The target was a bacterial addiction module antitoxin.

Target sequence: MSYNIHLTQSFKQSVKRLGKRYRHVKDDVSKVIESLAHTPTAGALIPGSAGVRKLRVNNSDMAKGKSSGYRLLYLMSDSPDSKLYLLLLYAKSDQTDVTKRDLDELIEALKTETAVTDTQGDAPSEGSPTITKTPE

Starting antibody Fv, with VH and VL each numbered sequentially: VH: DVQLKQSGPGLVQPSQSLSITCTVSGFSLTDYSVHWVRQSPGKGLEWLGVIRMSGNTYYNAAFISRLTISKDNSKSQVFFKMNSLQANDTGIYYCGRSPLSRGMDYWGQGTSVTVSS VL: DIQMTQTTSSLSASLGDRVTISCRASQDISKALNWYQQKPDGTVKLLIYYTNKLQSGVPSRFSGSGSGTDYSLTISNLEQEDIATYFCQQIGDSTDTFGGGTKLEIK

This is the structural model for those sequences.
């Protein structure tokens, strides 16, 4: 079963910010997004987060791999619509972890965003979204 | 460049309302929360509340009955309104940007507020 | 609410000294702790976030440490420009409580 990927506004903006420093961030993320749609449980559950998962993403712009790279935060929908909500991408070098405040704020933003997009006029664009279409 | 510019009155009469507008540039209010903090001689820095990226607000319990924070994302403005000011509300009021996982990384210049008793 | 305590309100030290400023939380804040510097002119600057991460543009002589309820800011090789008041702040819940501040003076 393949999950439908939803790029949240917070995720799109985080990729845009990282793109100012890492030219290949969109390519790096796109590879992981395709894999994640088929293996949605690949990321580890964050304890106490109401189901948010964290997944390592390679940063091809970094010389050393192990302590570098990105972290992708995402949420699997429990509903029958089989959606994966991409919440945030961050560089491990910028921050060690996310706080409960961060997770709560991301979930709040997701709820607001999805309530607006539940209208009939916003048909799902595609099952394979591309990062190159970030709002700018 | 990231900047937060504050406006509002410097002198307020007792029992009146304080209104401060924080106009931001160099970032979007849909990407960052904005916090309000004041400083008074007796209490140092005191966190008052936040408006998050989502538009949701959270307040210090001591102020929740008289404080309202709102924003207009399209105008890049955050609005602070506090009612029923008393002499002990005298101080300097700041807005500040907060990215996820960090504190207030950029601060406004502050609004000095005097409540004449 | 999480209470933040800086028991030392004022501290005097000599240029070149190593100075440590302490901050204690009323409960575990899981390293969600920031440090700020307020200069005598009133300007406030973020120094350290998430216990030990140095904010961009802050000299490396500033460092932070701690876990659980106990945290500290260390200034090595104290300089004249470090005359300021230092505040800790927790961000471990939906409120962002500050400590009372520690004023650093050069003797």
């Amino acid at each position: 079963m393949s999950y439908n990927i939803h790029l949240t506004q917070s995720f799109k903006q985080s990729v845009k910010r990282l793109g100012k420093r890492y030219r290949h961030v969109k390519d790096d993320v796109s590879k992981v997004i395709e894999s994640l749609a088929h293996t949605p449980t690949a990321g580890a559950l964050i304890p106490g987060s109401a189901g948010v998962r964290k997944l390592r993403v390679n940063n091809s712009d970094m010389a050393k791999g192990k302590s570098s790279g990105y972290r992708l935060l995402y949420l699997m929908s429990d509903s029958p619509d089989s959606k994966l909500y991409l919440l945030l991408l961050y560089a491990k070098s910028d921050q060690t972890d996310v706080t409960k405040r961060d997770l709560d704020e991301l979930i709040e933003a997701l709820k607001t965003e999805t309530a607006v997009t539940d209208t009939q006029g916003d048909a799902p664009s595609e099952g394979s979204p591309t990062i190159t279409k970030t709002p700018e | 460049d990231v900047q937060l510019k504050q406006s509002g009155p410097g002198l307020v009469q007792p029992s009146q309302s304080l209104s401060i507008t924080c106009t931001v540039s160099g970032f979007s209010l849909t990407d960052y929360s904005v916090h309000w903090v004041r400083q008074s001689p007796g209490k140092g820095l005191e966190w008052l509340g936040v408006i998050r990226m989502s538009g949701n607000t959270y307040y210090n319990a001591a102020f929740i009955s008289r404080l309202t924070i709102s924003k207009d994302n399209s105008k890049s403005q955050v609005f602070f309104k506090m009612n029923s000011l008393q002499a002990n509300d005298t101080g300097i009021y700041y807005c500040g940007r907060s990215p996820l996982s960090r504190g207030m990384d950029y601060w406004g210049q502050g609004t000095s507020v005097t409540v004449s008793s | 609410d999480i209470q933040m305590t800086q028991t030392t309100s004022s501290l005097s030290a000599s240029l070149g000294d190593r100075v440590t400023i302490s901050c204690r939380a009323s409960q575990d804040i899981s390293k969600a702790l920031n440090w700020y510097q307020q200069k005598p002119d009133g300007t406030v600057k973020l120094l350290i976030y998430y216990t030990n991460k140095l904010q961009s543009g802050v000299p490396s002589r500033f460092s932070g440490s701690g876990s659980g309820t106990d945290y500290s800011l260390t200034i090595s090789n104290l300089e004249q420009e470090d005359i300021a008041t230092y505040f800790c702040q927790q961000i471990g819940d939906s409120t962002d409580t500050f400590g009372g501040g520690t004023k650093l003076e050069i003797k």

All structures, and the effect of every change on binding, were inferred from computational predictions rather than measured.

## Step 1: VH Met53Arg

In the starting design, which served as the first baseline, VH Met53 of CDR-H2 lay against target Glu105. Set against this baseline, the Met53Arg variant was predicted to be an equivalent binder, and it was not kept. In a shifted pose, the arginine formed a salt bridge with target Glu105 and a hydrogen bond to target Ser10. The cost of stripping water from these groups may have cancelled the benefit of pairing them.

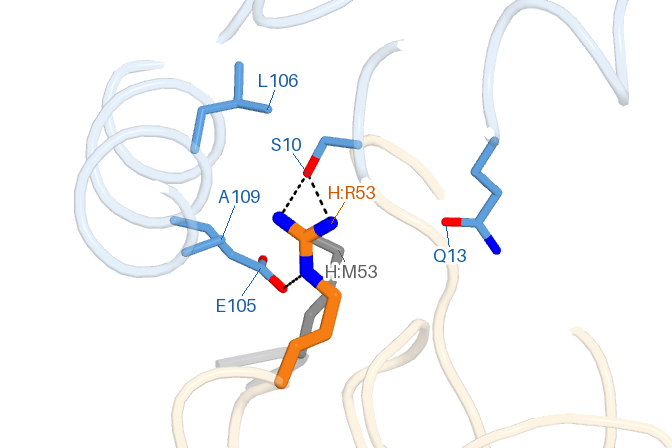
VH Met53Arg, with the old side chain in gray, the new in orange, and target Ser10, Gln13, Glu105, Leu106 and Ala109 in blue. Each close-up shows one of several predicted models, with close polar atoms joined by dashes; a bond that most other predictions lack is treated as absent in the text.

## Step 2: VH Arg102Thr

VH Arg102, in CDR-H3, made a backbone hydrogen bond to target Arg101. The Arg102Thr variant was expected to bind about as tightly as the baseline, so arginine stayed. The pose moved and the threonine found no lasting partner, which suggested that the original bond had contributed little.

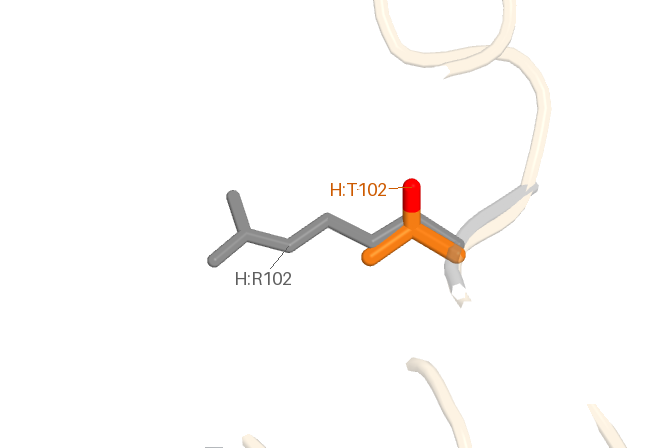
VH Arg102Thr, with the old binder laid onto the new pose and no target residue near enough to draw.

## Step 3: VL Asp93Tyr

VL Asp93, in CDR-L3, only grazed target Arg101. After Asp93Tyr, the complex was predicted to form as readily as before, and the baseline stood. Although the pose shifted, the tyrosine likewise just brushed that arginine, its ring apparently finding no surface to settle on.

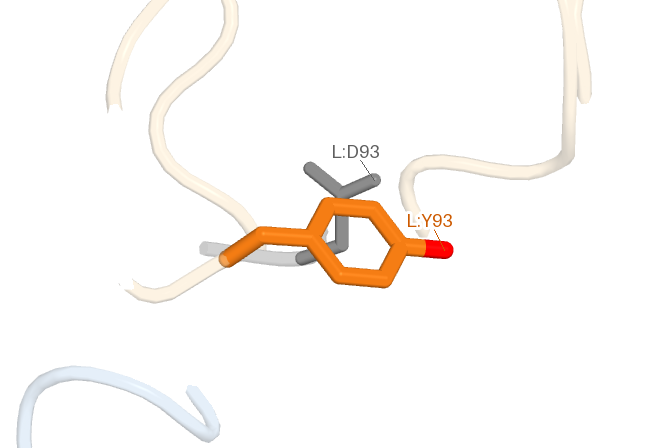
VL Asp93Tyr, with no target residue close enough to be shown.

## Step 4: VH Ser101Leu

VH Ser101, in CDR-H3, hydrogen-bonded to target Gln95 and Asp102 and also made a backbone bond to the latter. With Ser101Leu in place, predicted binding fell, and serine was retained. The leucine preserved the backbone bond and pressed against target Leu88, Tyr90, Gln95, Val98 and Asp102. This broader contact probably could not repay the loss of a hydroxyl, since a carboxylate covered by hydrocarbon loses water without gaining a partner.

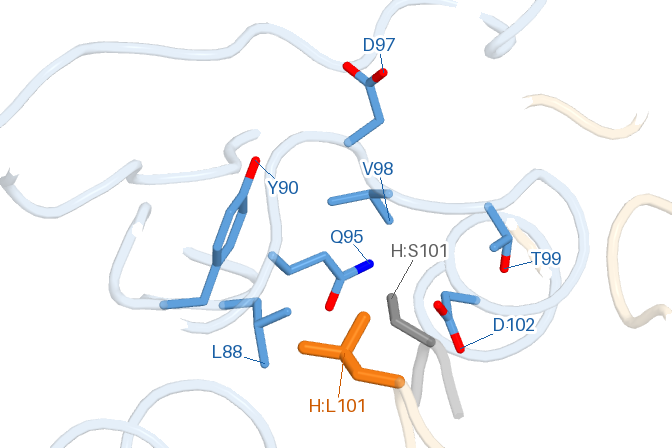
VH Ser101Leu among target Leu88, Tyr90, Gln95, Val98, Thr99 and Asp102.

## Step 5: VL Ile91Val

VL Ile91, in CDR-L3, rested on target Arg101. Put simply, Ile91Val was predicted to make the antibody stick more tightly, and the variant became the baseline. The valine scarcely reached that arginine, but the pose adjusted. VL Asp93 gained a backbone hydrogen bond to target Arg101, and VH Arg52 formed a salt bridge with target Glu105, although it also approached the like charge of target Arg101. Some contacts lapsed, including the bond from VH Ser101 to target Gln95. Trimming one carbon may have let the surrounding loops seat better.

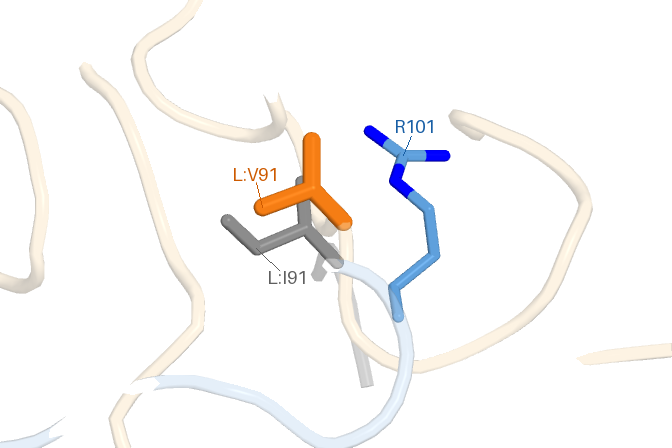
VL Ile91Val beside target Arg101.

## Step 6: VL Asp93Leu

VL Asp93 now held target Arg101 through a backbone hydrogen bond. Compared with the baseline, the Asp93Leu variant was a stronger binder in the prediction, and it was carried forward. The leucine kept that bond and lay against target Lys100 and Asp104. As the pose shifted, VL Gly92 gained a backbone bond to target Arg101, VL Val91 closed against the same residue, and VH Arg52 moved its salt bridge from target Glu105 to Asp104.

Removing a negative charge near target Asp104 plausibly helped. Tyrosine had removed it without benefit, but was bulkier and had been tried before VL Ile91Val altered the pose.

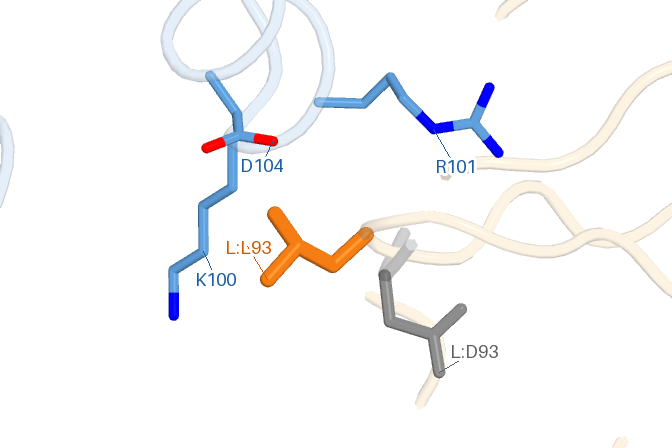
VL Asp93Leu with target Lys100, Arg101 and Asp104.

## Step 7: VH Met53Glu

VH Met53 still leaned on target Glu105. The Met53Glu variant was expected to bind far more weakly than the baseline and was discarded. No reliable pose emerged, so its contacts could not be read. Repulsion was the likely cause, because the change placed a carboxylate by the target helix bearing Glu105 and Glu108, where a positive side chain had been tolerated.

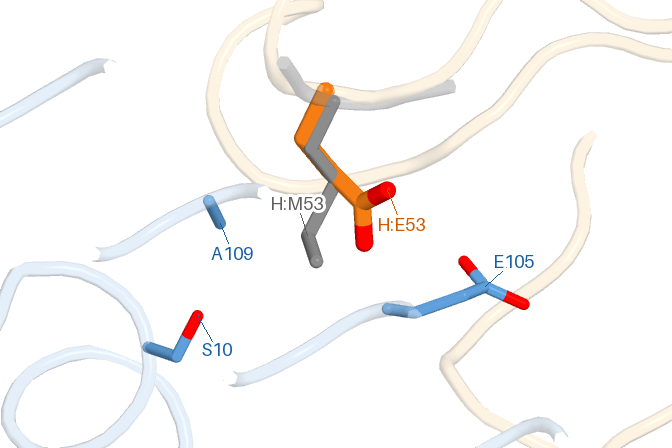
VH Met53Glu laid onto the earlier design's pose, near target Ser10, Glu105 and Ala109.

## Step 8: VH Tyr32Val

VH Tyr32, in CDR-H1, formed a hydrogen bond with target Arg17. Following Tyr32Val, the modelled complex formed about as readily, and the change was not adopted. The valine made no persistent contact with the target. The lost bond was perhaps worth little more than the bonds either partner could make with water.

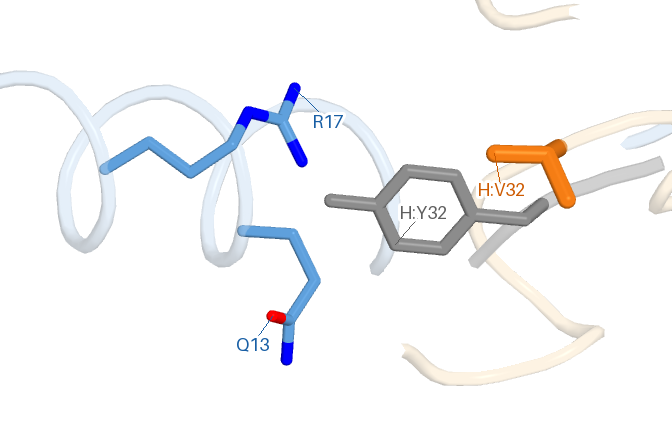
VH Tyr32Val with target Gln13 and Arg17.

## Step 9: VH Leu100Gln

VH Leu100, in CDR-H3, nestled among target Leu88, Asp102, Glu105 and Leu106. With Leu100Gln in place, computed binding fell sharply, and leucine stayed. The variant could not be placed on the target with confidence. Glutamine is similar in size to leucine, so polarity was the probable fault: an amide would be poorly satisfied against the two target leucines.

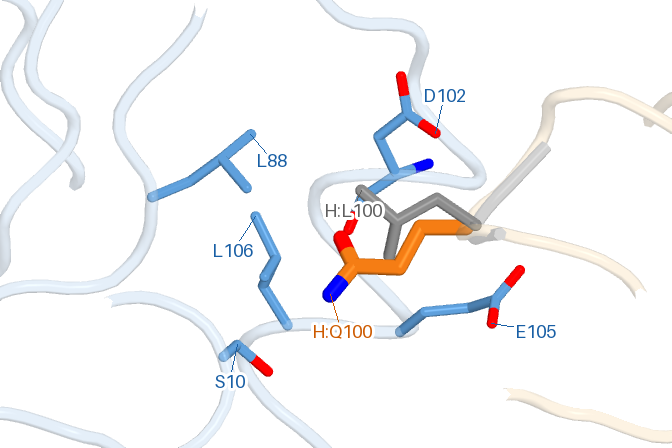
VH Leu100Gln laid onto the earlier design's pose, among target Ser10, Leu88, Asp102, Glu105 and Leu106.

## Step 10: VH Pro99Leu

VH Pro99, also in CDR-H3, had no regular contact with the target. In short, Pro99Leu made the modelled antibody stick more tightly, and it joined the baseline. The leucine reached target Arg17, while VH Met53 gained contact with target Leu106 and Ala109, and VH Ser101 with target Thr99. The benefit may have come from the new packing, from freeing the loop of proline's backbone constraint, or from both.

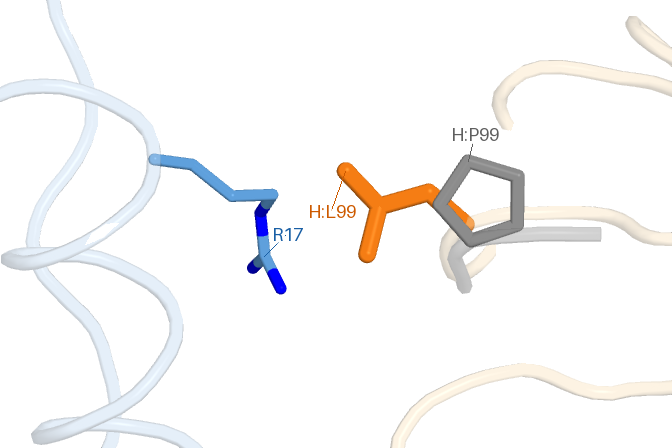
VH Pro99Leu beside target Arg17.

## Step 11: VL Asp96Tyr

VL Asp96, in CDR-L3, formed a salt bridge with target Arg101. The prediction flagged Asp96Tyr for a possible large loss of affinity, and aspartate was retained. The tyrosine lay against the arginine and hydrogen-bonded to it, but offered no countercharge, which was probably the main defect. Other contacts were rearranged too: VL Tyr50 gained a hydrogen bond to target Asp102, while those from VH Asn56 to target Glu108 and from VH Ser101 to target Thr99 disappeared.

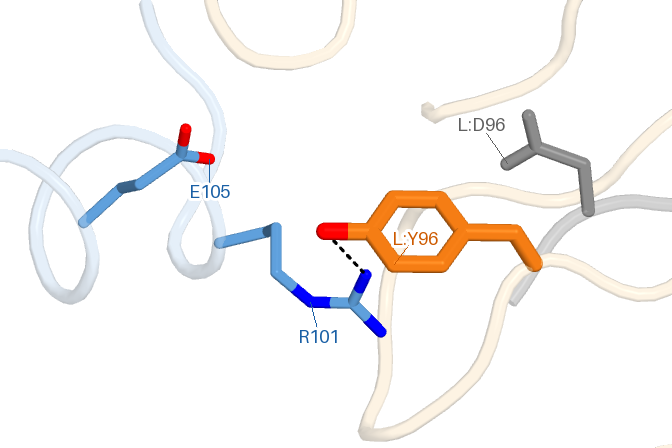
VL Asp96Tyr with target Arg101 and Glu105.

## Step 12: VH Met53Trp

VH Met53 by now touched target Glu105, Leu106 and Ala109. Set against the baseline, the Met53Trp variant was computed to be an equivalent binder and was not kept. The tryptophan covered the same residues, reached target Ser10 and hydrogen-bonded to target Glu105, while VH Asp31 lost its bond to target Gln9. The site evidently had room for a large ring but gave no net reward for it.

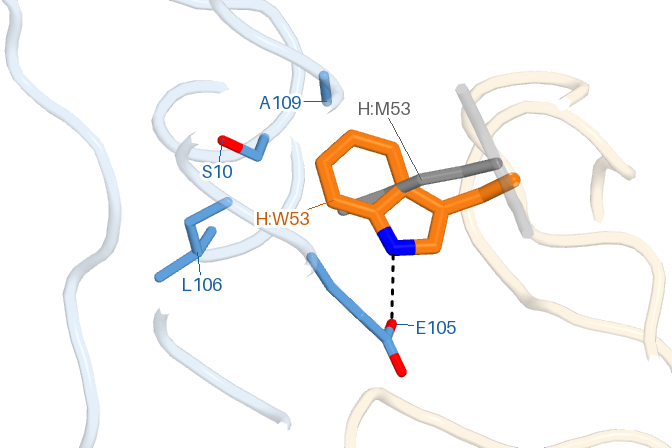
VH Met53Trp among target Ser10, Glu105, Leu106 and Ala109.

## Step 13: VL Leu93Ser

VL Leu93 contacted target Lys100 and Asp104 and made a backbone bond to target Arg101. The Leu93Ser variant was expected to bind about as tightly as the baseline, which kept its leucine. Serine preserved only the backbone bond. Elsewhere, VL Val91 gained a backbone bond to target Arg101, and the losses included the salt bridge from VH Arg52 to target Asp104. Neither that bridge nor leucine's packing therefore seemed essential, supporting the idea that the earlier gain came from replacing aspartate with a neutral residue of modest size.

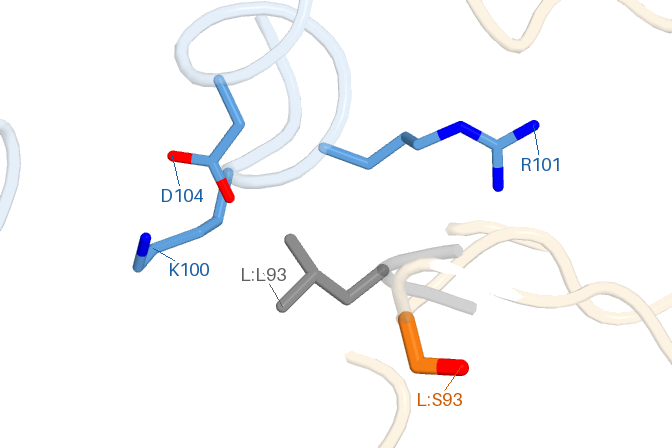
VL Leu93Ser with target Lys100, Arg101 and Asp104.

## Step 14: VL Val91Tyr

VL Val91 sat against target Arg101. After Val91Tyr, the complex was predicted to form less readily, so valine remained. The tyrosine exchanged that packing for a backbone hydrogen bond, while VH Ser101 lost its hold on target Thr99 and VH Arg52 its bridge to target Asp104. Since valine had also outperformed isoleucine, extra bulk here probably disturbed the seating of neighbouring loops.

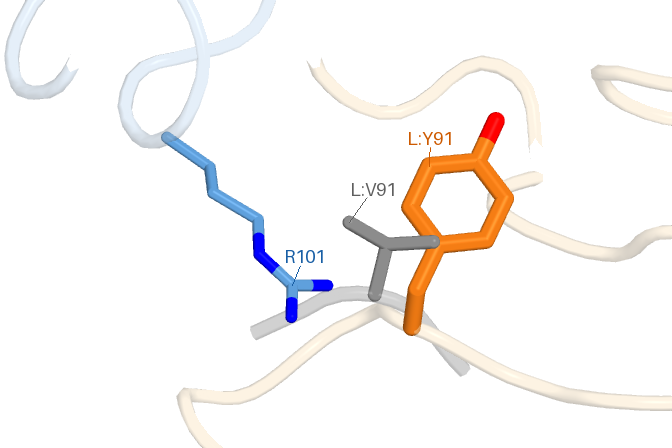
VL Val91Tyr beside target Arg101.

## Step 15: VH Met53Ile

VH Met53 again spanned target Glu105, Leu106 and Ala109. With Met53Ile in place, predicted binding stayed level, and methionine was kept. The isoleucine touched only target Ala109, and VH Arg52 no longer lay against target Glu108. Neither more nor less packing at this position had mattered much, suggesting that its chief requirement was to avoid negative charge.

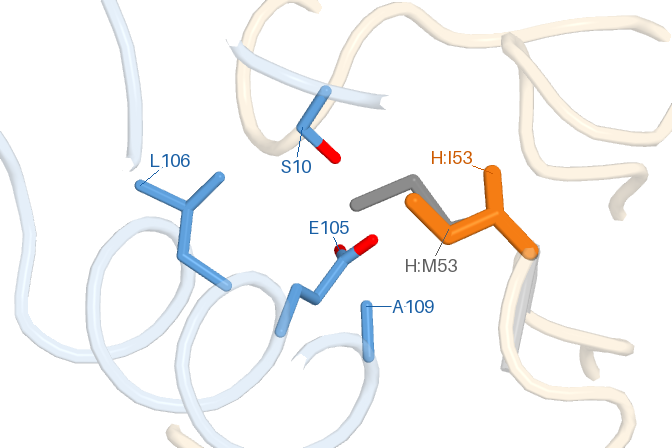
VH Met53Ile near target Ser10, Glu105, Leu106 and Ala109.

## Step 16: VL Ser94Ala

VL Ser94, in CDR-L3, made only glancing contact with target Arg101. Ser94Ala was flagged as possibly neutral for predicted affinity, and the baseline was unchanged. The alanine made the same faint contact, so the hydroxyl appeared to do little at the interface.

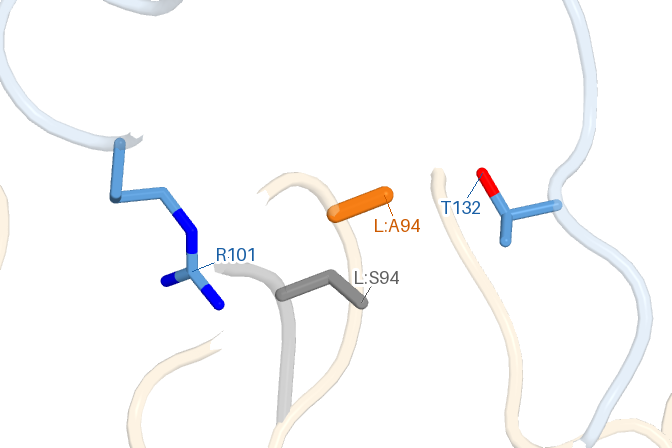
VL Ser94Ala with target Arg101 and Thr132.

## Step 17: VL Ser94Gln

VL Ser94 still lay at the fringe of target Arg101. Put simply, Ser94Gln was predicted to leave the antibody sticking much as before, and it was not adopted. The longer glutamine merely skimmed target Arg101 and Asp104, as might be expected of a side chain facing mostly solvent.

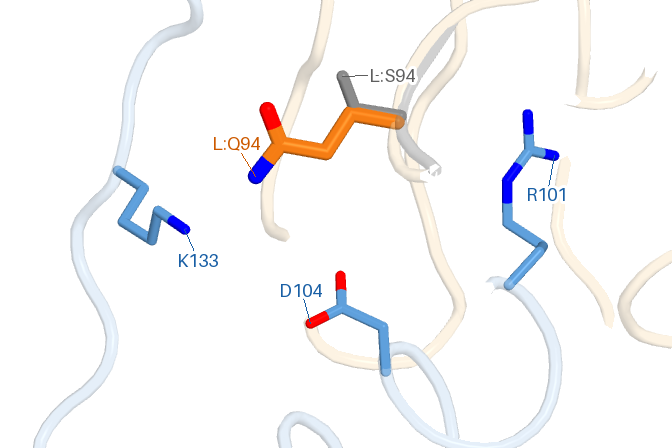
VL Ser94Gln with target Arg101, Asp104 and Lys133.

## The final design and the target's preferences

The best design was VH Pro99Leu + VL Ile91Val + VL Asp93Leu, which was predicted to bind far better than the start, with a confidently modelled interface.

Final sequence: VH: DVQLKQSGPGLVQPSQSLSITCTVSGFSLTDYSVHWVRQSPGKGLEWLGVIRMSGNTYYNAAFISRLTISKDNSKSQVFFKMNSLQANDTGIYYCGRSLLSRGMDYWGQGTSVTVSS VL: DIQMTQTTSSLSASLGDRVTISCRASQDISKALNWYQQKPDGTVKLLIYYTNKLQSGVPSRFSGSGSGTDYSLTISNLEQEDIATYFCQQVGLSTDTFGGGTKLEIK

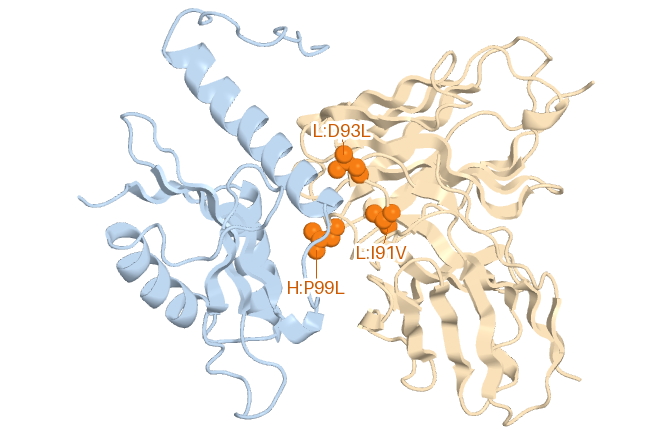
The whole final complex, with the target in pale blue, the binder in pale orange and the side chains that differ from the start as orange spheres.

The predictions favored a binder that matched both the charged and the nonpolar parts of the target helix from Lys100 to Ala109. Target Arg101 called for a carboxylate at VL 96, supported by backbone hydrogen bonds from CDR-L3. The patch at target Leu88 and Leu106 called for a hydrophobic residue such as leucine at VH 100, and target Asp102 for a small hydrogen-bonding residue at VH 101. VH Arg52, Ser54, Asn56 and Tyr58 surrounded target Glu108 with polar partners, although their importance went untested.

Around this core, the predictions preferred a compact valine at VL 91, a neutral leucine or serine at VL 93, and leucine over proline at VH 99. VH 32, VH 102 and VL 94 tolerated the changes tried, and VH 53 accepted hydrophobic or positive side chains. The features to avoid were an acid at VH 53, a polar residue at VH 100, bulk at VL 91, and any trade of the VL Asp96 charge or the VH Ser101 hydroxyl for more contact surface.